Biochemist: How does a nanobody grip a helical surface where lysine, arginine and aspartate sit right beside leucine and isoleucine? It has to cover the nonpolar patches without leaving charged groups stripped of water and partners. The target here is a CARD domain-containing protein from Hyloidea, possibly just one domain of it.

Target sequence: MGNKARGELKGFRLQLVERCSEPLIKGLIDELIDEKILSDAEMETIIQGNALRADKCRLLIDIVIGKGDKSCNKLLQKIREKDPALSEDLGITDNPKNNNNSTLDLIGSSEPQSFFMA

Starting nanobody: EVKLVESGGGLVQPGGSLRLSCAASGSSFIMYVMGWYRQTPGKQRDLVADIYSDGTAFYGDSVKGRFTISRDNTKNTVYLQMNSLKPEDTAVYYCYGYDSSFEQYWGQGTQVTVSS

Computed backbone of the complex, before any changes:
């Protein structure tokens, strides 16, 4: 079924827009061009049309969501690879886990629950 | 030509409400995303809220719980219900949107002023 990653990416959109650094955004664009998910024209739209980091991130996410579940899954995968700390903090994982089974977070100071509680 | 036309701005006292509307006139297609940014003089634009054509909505932190975005796809129109308005909500509110090819459109802006 082809909507799980799309739904997950939508769920992370607000926090990704808030937290993604400029270097991460540019790295993700490069990876997605390599994967043939983004075109050079789409990269130009993201960069040229948006001076602010948050707006670049938002448009990147919205373009990928518009391309479907496989593309969303690839973006989530690339975020995990390029920024594991952010991914852990937000709860972005690559396994179909038993989500929301536990409120206890023994992963130390990381508390992804603010995302879940929003 | 596609034009985004805002309406509904104005002057209101703190705690009051306003409802903004923005119609995409001249469009033969439904916008993929529609929403609002706001800007005060000398500051960068802030996302207020936007909404996908399927009804999925997103809000900036400062307006979450006070503002509600909705859309009517048959009219290609987006609405922003603004409740519990505060002086810090004073800004020019710009409608924006983009189509499925991610061509971006911006309105001319409507002034919202929250002042006692």

Structural biologist: The structures and binding effects all come from calculation rather than experiment. Numbering is sequential along each chain, not by an antibody scheme. In the starting model, the binder's CDR2 faces target Lys10 and Arg13, CDR1 meets the backbone of target Asp62 and Gly66, and CDR3 covers target Leu59 and Ile63. The framework reaches target Leu52, Asp55 and Arg58.

Biochemist: What does Phe102Leu do in CDR3?

Structural biologist: The phenylalanine rests against target Leu59, Asp62 and Ile63. The swap is predicted to impair binding, so the starting design remains the incumbent, our best so far. The variant cannot be placed reliably, but leucine may cover this surface less well than a broad ring.

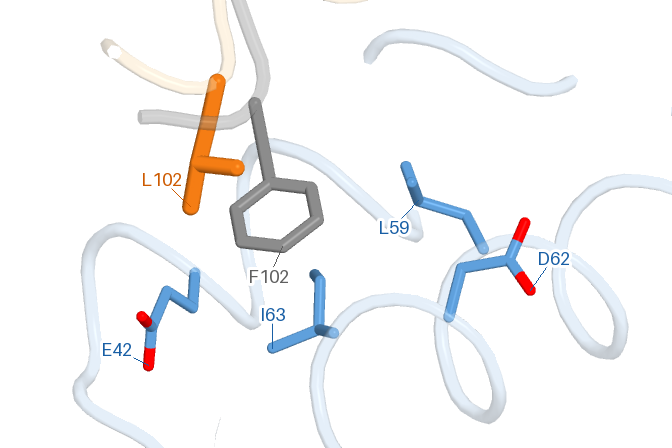
Phe102Leu overlaid on the earlier pose, with the old side chain gray, the new one orange, and target Glu42, Leu59, Asp62 and Ile63 blue. Throughout, dashed lines are the polar contacts of just the one model drawn; the text counts only contacts that most of the models share.

Biochemist: And Tyr98Phe, in the same loop?

Structural biologist: The tyrosine lies against target Leu59 and Asp62. This variant is favored by the calculation and becomes the incumbent. Phe98 keeps both contacts and adds target Ile63. The pose shifts too, bringing binder Phe58 onto target Leu14 and taking binder Phe102 off target Asp62. Losing the hydroxyl probably suits the nonpolar patch.

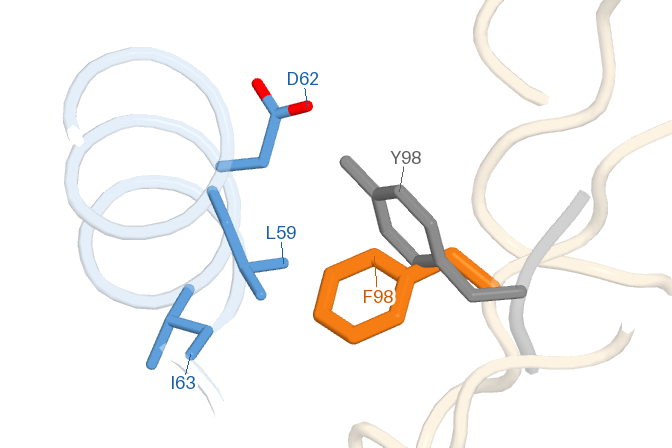
Tyr98Phe with target Leu59, Asp62 and Ile63.

Biochemist: With Phe98 carried forward, how does Tyr52Val fare?

Structural biologist: This CDR2 tyrosine now touches target Lys10, Arg13 and Ile65, and hydrogen-bonds to Arg13 and Asp62. Valine underperforms badly in silico. No dependable pose emerges, though a short nonpolar side chain would lack both the reach and the hydroxyl.

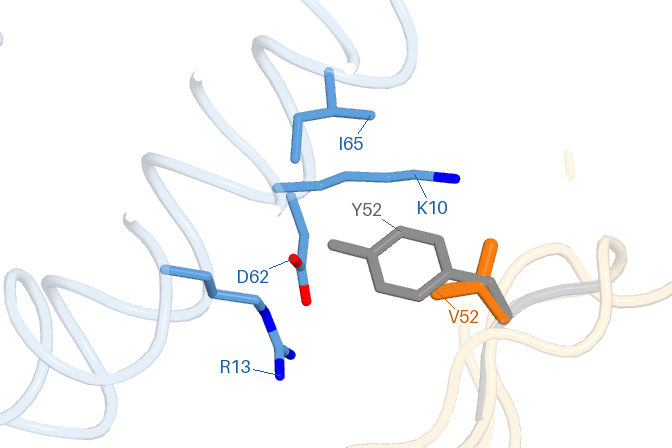
Tyr52Val overlaid on the earlier pose, with target Lys10, Arg13, Asp62 and Ile65.

Biochemist: What about Phe98Pro?

Structural biologist: It removes the ring lying on target Leu59, Asp62 and Ile63, and is strongly disfavored by the calculation. The new contacts are uncertain. Proline restricts the backbone and has no amide hydrogen, so it may distort the base of CDR3.

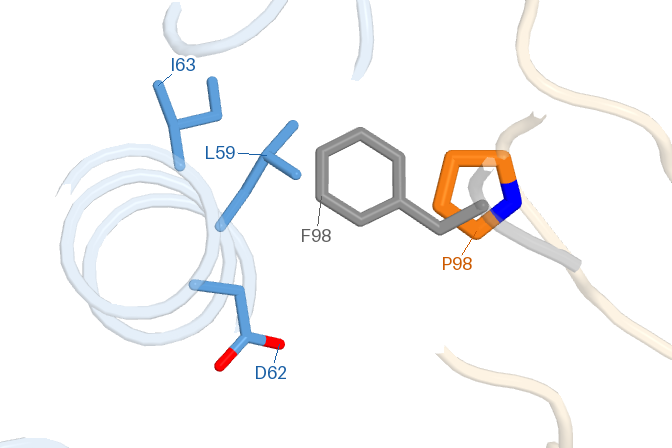
Phe98Pro on the earlier pose, beside target Leu59, Asp62 and Ile63.

Biochemist: How does Tyr52Gln compare with the incumbent?

Structural biologist: An amide replaces the phenol that bridges target Arg13 and Asp62. That is predicted to impair binding severely, and the binder's placement is unresolved. Glutamine can form hydrogen bonds, but its flexible chain probably cannot reproduce a hydroxyl held on a rigid ring.

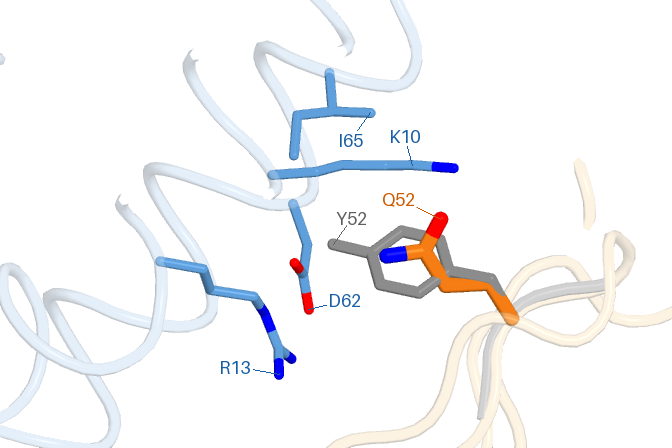
Tyr52Gln superimposed on the earlier pose, with target Lys10, Arg13, Asp62 and Ile65.

Biochemist: What happens in CDR1 with Tyr32Met?

Structural biologist: The tyrosine sits against target Asp62 and Gly66 and hydrogen-bonds to their backbone. Methionine is predicted to destabilize the complex greatly. There is no trustworthy geometry to inspect, but a thioether cannot donate a hydrogen bond, which may be the cost.

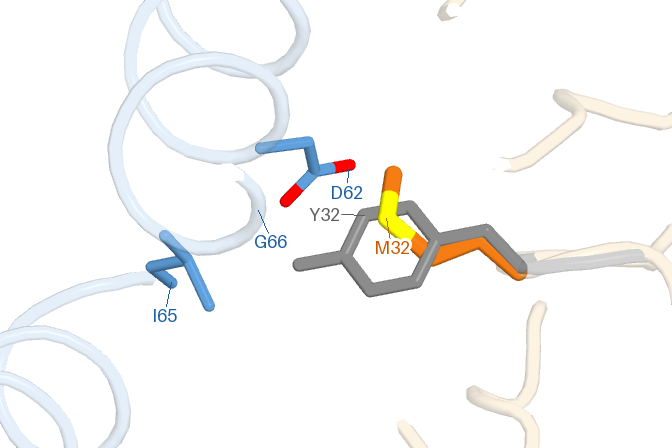
Tyr32Met on the earlier pose, near target Asp62, Ile65 and Gly66.

Biochemist: And Gln104Leu in CDR3?

Structural biologist: The glutamine only grazes target Asn50 and Leu59. The calculation heavily disfavors the swap and settles on no clear binding mode. Such light contacts don't explain so large an effect.

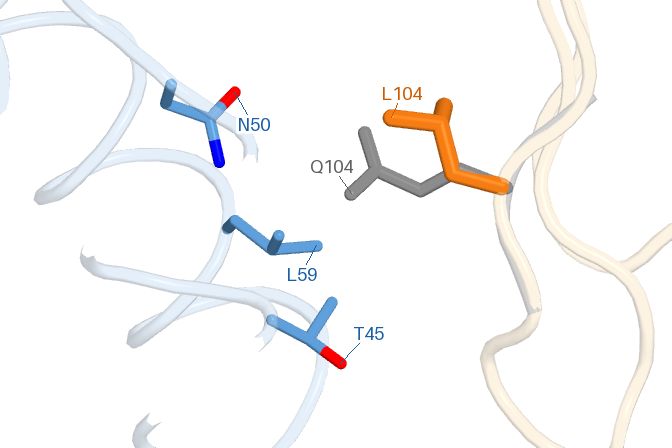
Gln104Leu overlaid on the earlier pose, with target Thr45, Asn50 and Leu59.

Biochemist: What does Tyr32Ser give?

Structural biologist: It keeps a hydroxyl but removes the ring that lies along target Asp62 and Gly66. The variant underperforms by a wide margin in silico. Its pose is doubtful, but serine is probably too short to reach the same backbone atoms.

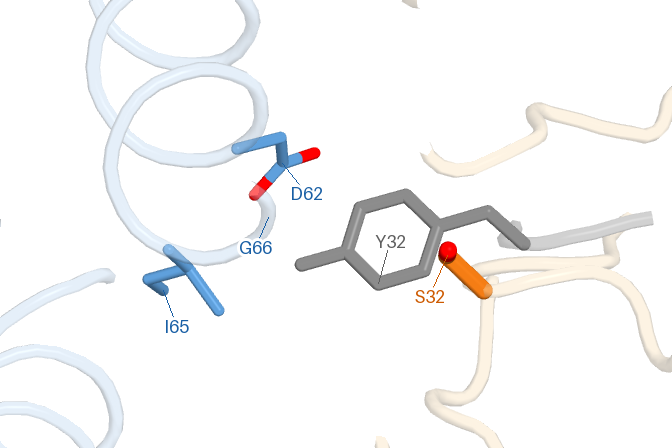
Tyr32Ser with target Asp62, Ile65 and Gly66.

Biochemist: How about Asp50Phe in CDR2?

Structural biologist: The aspartate forms a salt bridge with target Arg13, while sitting near the like charge of target Asp62. Phenylalanine is predicted to impair binding sharply, with no reliable arrangement found. Losing the ion pair and adding bulk among charges likely outweighs any relief from repulsion.

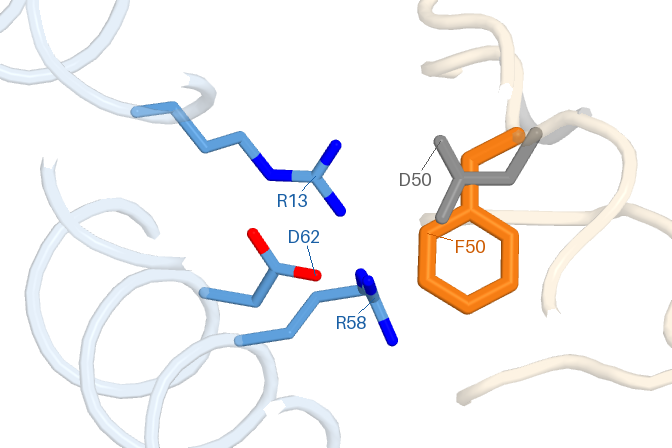
Asp50Phe on the earlier pose, among target Arg13, Arg58 and Asp62.

Biochemist: And Tyr52Phe?

Structural biologist: This removes only the hydroxyl, the group that bonds to target Arg13 and Asp62. It is strongly disfavored by the calculation. The variant's contacts can't be assigned, but so small a change suggests that those hydrogen bonds matter greatly. The same chemical swap is favored at binder position 98, so a hydroxyl's value depends on its partners.

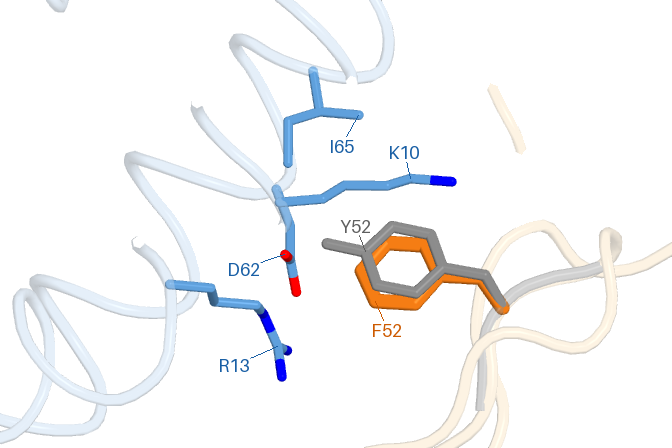
Tyr52Phe overlaid on the earlier pose, with target Lys10, Arg13, Asp62 and Ile65.

Biochemist: What is the prediction for Phe102Gln?

Structural biologist: In the incumbent, this ring lies over target Ile63, Gly66 and Lys67. Glutamine is predicted to destabilize the complex severely, and its position is unclear. Together with the leucine result, that suggests a need for a flat aromatic face where glycine leaves the helix exposed.

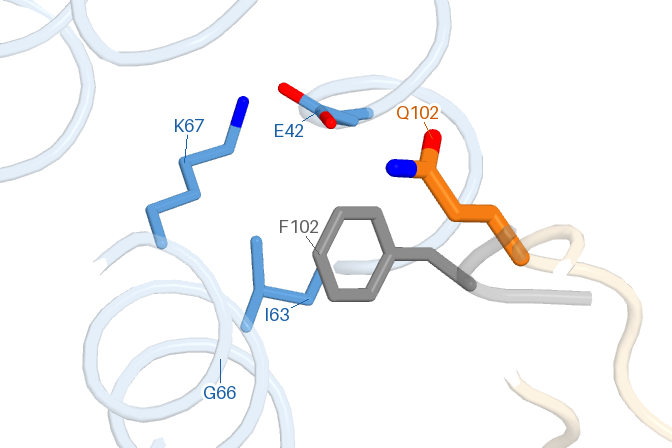
Phe102Gln on the earlier pose, with target Glu42, Ile63, Gly66 and Lys67.

Biochemist: What about Phe58Val in CDR2?

Structural biologist: The phenylalanine leans on target Arg13 and Leu14. In silico, valine greatly underperforms. No convincing pose results, but it is plausibly too small to span the arginine and the neighboring leucine.

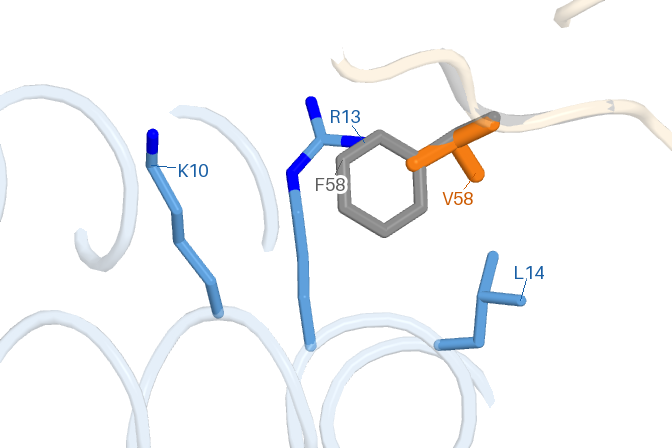
Phe58Val superimposed on the earlier pose, with target Lys10, Arg13 and Leu14.

Biochemist: How does Tyr32Pro fare?

Structural biologist: It replaces the side chain that both covers and hydrogen-bonds to target Asp62 and Gly66. The calculation strongly disfavors it and leaves the interface ill defined. Like methionine and serine, proline lacks the long-reaching hydroxyl, and it may also bend CDR1.

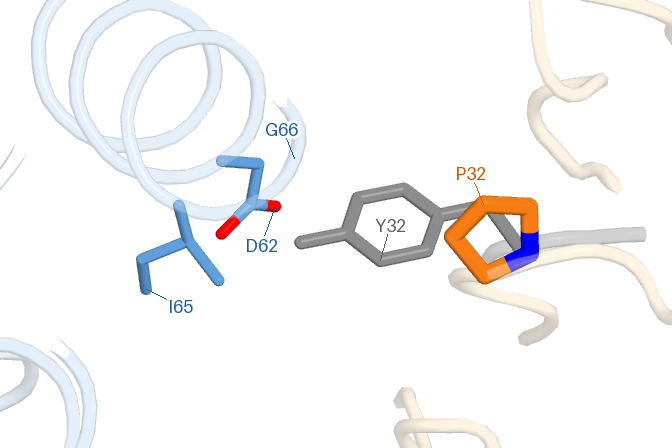
Tyr32Pro with target Asp62, Ile65 and Gly66.

Biochemist: And Thr56Lys in CDR2?

Structural biologist: The threonine just brushes target Lys10 in the incumbent. Lysine is predicted to impair binding greatly. Repulsion between the two lysines is conceivable, but without a credible pose that is a guess.

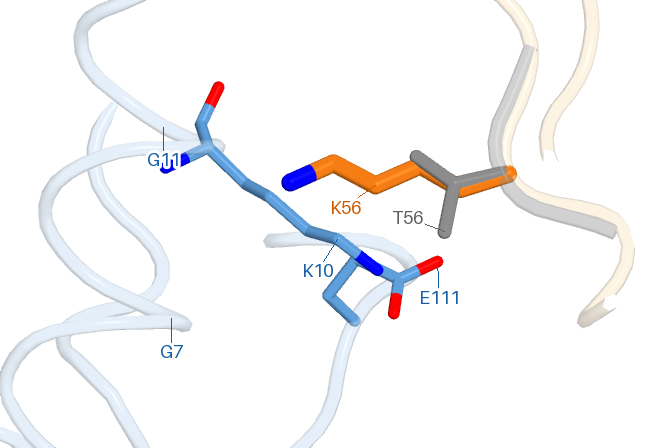
Thr56Lys on the earlier pose, near target Gly7, Lys10, Gly11 and Glu111.

Biochemist: What does Thr56His do?

Structural biologist: It puts an imidazole at that same glancing contact with target Lys10. This variant underperforms badly in silico, and its contacts are unreliable. Histidine is mostly neutral, so charge alone is unlikely to explain this position.

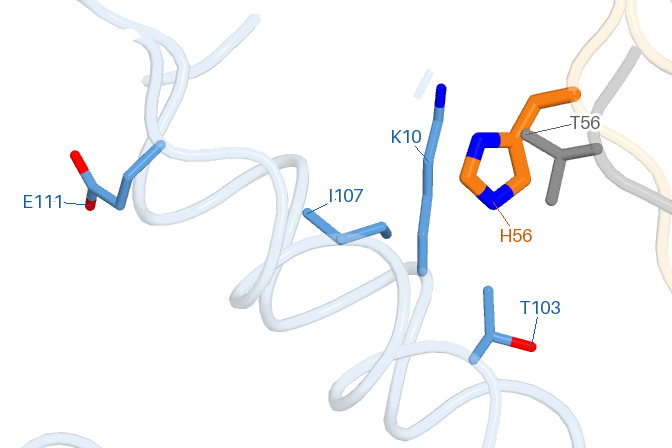
Thr56His with target Lys10, Thr103, Ile107 and Glu111.

Biochemist: How about Tyr52Ile?

Structural biologist: An aliphatic side chain replaces the tyrosine nestled among target Lys10, Arg13, Asp62 and Ile65. The swap is predicted to destabilize the complex greatly and yields no firm placement. Valine, glutamine, phenylalanine and isoleucine together suggest that the site needs both ring and hydroxyl.

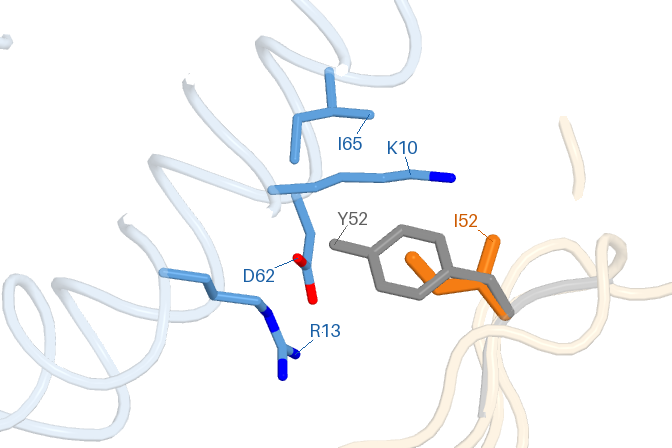
Tyr52Ile overlaid on the earlier pose, with target Lys10, Arg13, Asp62 and Ile65.

Biochemist: And Thr56Asn?

Structural biologist: One small polar residue replaces another at the edge of target Lys10. It is heavily disfavored by the calculation, again with uncertain geometry. Lysine, histidine and asparagine all lack threonine's hydroxyl and beta branch, which might support the shape of CDR2, but the contacts don't settle it.

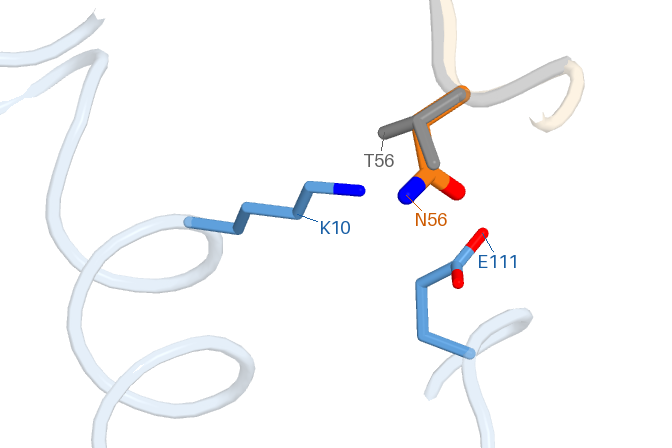
Thr56Asn on the earlier pose, with target Lys10 and Glu111.

Biochemist: What happens with Phe98Leu?

Structural biologist: The ring contacts target Leu59, Asp62 and Ile63. Leucine outperforms it by a wide margin in silico, and this variant becomes the incumbent. Leu98 rests only on target Leu59, while binder Gln104 gains a hydrogen bond to target Asn50. A smaller nonpolar side chain, free of proline's backbone constraint, may let CDR3 settle more comfortably.

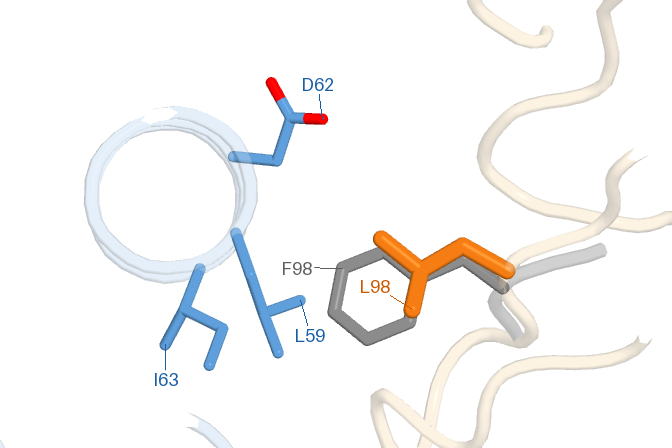
Phe98Leu with target Leu59, Asp62 and Ile63.

Biochemist: Which design is best overall?

Structural biologist: That one. It differs from the start only by Tyr98Leu, which is predicted to improve binding greatly, and its interface is modelled with confidence.

Final nanobody: EVKLVESGGGLVQPGGSLRLSCAASGSSFIMYVMGWYRQTPGKQRDLVADIYSDGTAFYGDSVKGRFTISRDNTKNTVYLQMNSLKPEDTAVYYCYGLDSSFEQYWGQGTQVTVSS

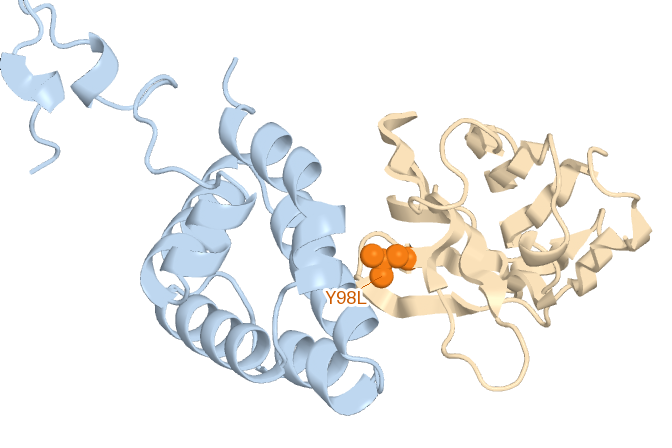
The whole final complex, with the target pale blue, the binder pale orange and the Tyr98Leu side chain as orange spheres.

Biochemist: So what does this target want from a binder?

Structural biologist: The predictions favor a medium-sized nonpolar side chain at binder position 98, against target Leu59, with leucine ahead of phenylalanine and phenylalanine ahead of tyrosine. They favor tyrosine where its hydroxyl has partners: binder Tyr32 at the backbone of target Asp62 and Gly66, and binder Tyr52 between target Arg13 and Asp62. Phenylalanine is preferred at binder position 58, over target Lys10, Arg13 and Leu14, and at 102, over target Ile63, Gly66 and Lys67.

Around these, the final model pairs binder Asp50, Asp54 and Arg45 with target Arg13, Lys10 and Asp55, respectively, though only Asp50 is probed by a swap. Binder Thr56 and Gln104 hydrogen-bond to target Lys10 and Asn50.

The predictions argue against shrinking the aromatics at binder positions 32, 52, 58 and 102, putting proline at 32 or 98, or trading Asp50 for a bulky hydrophobe. They also favor keeping Thr56 and Gln104, since a light contact does not mean that a residue is free to change.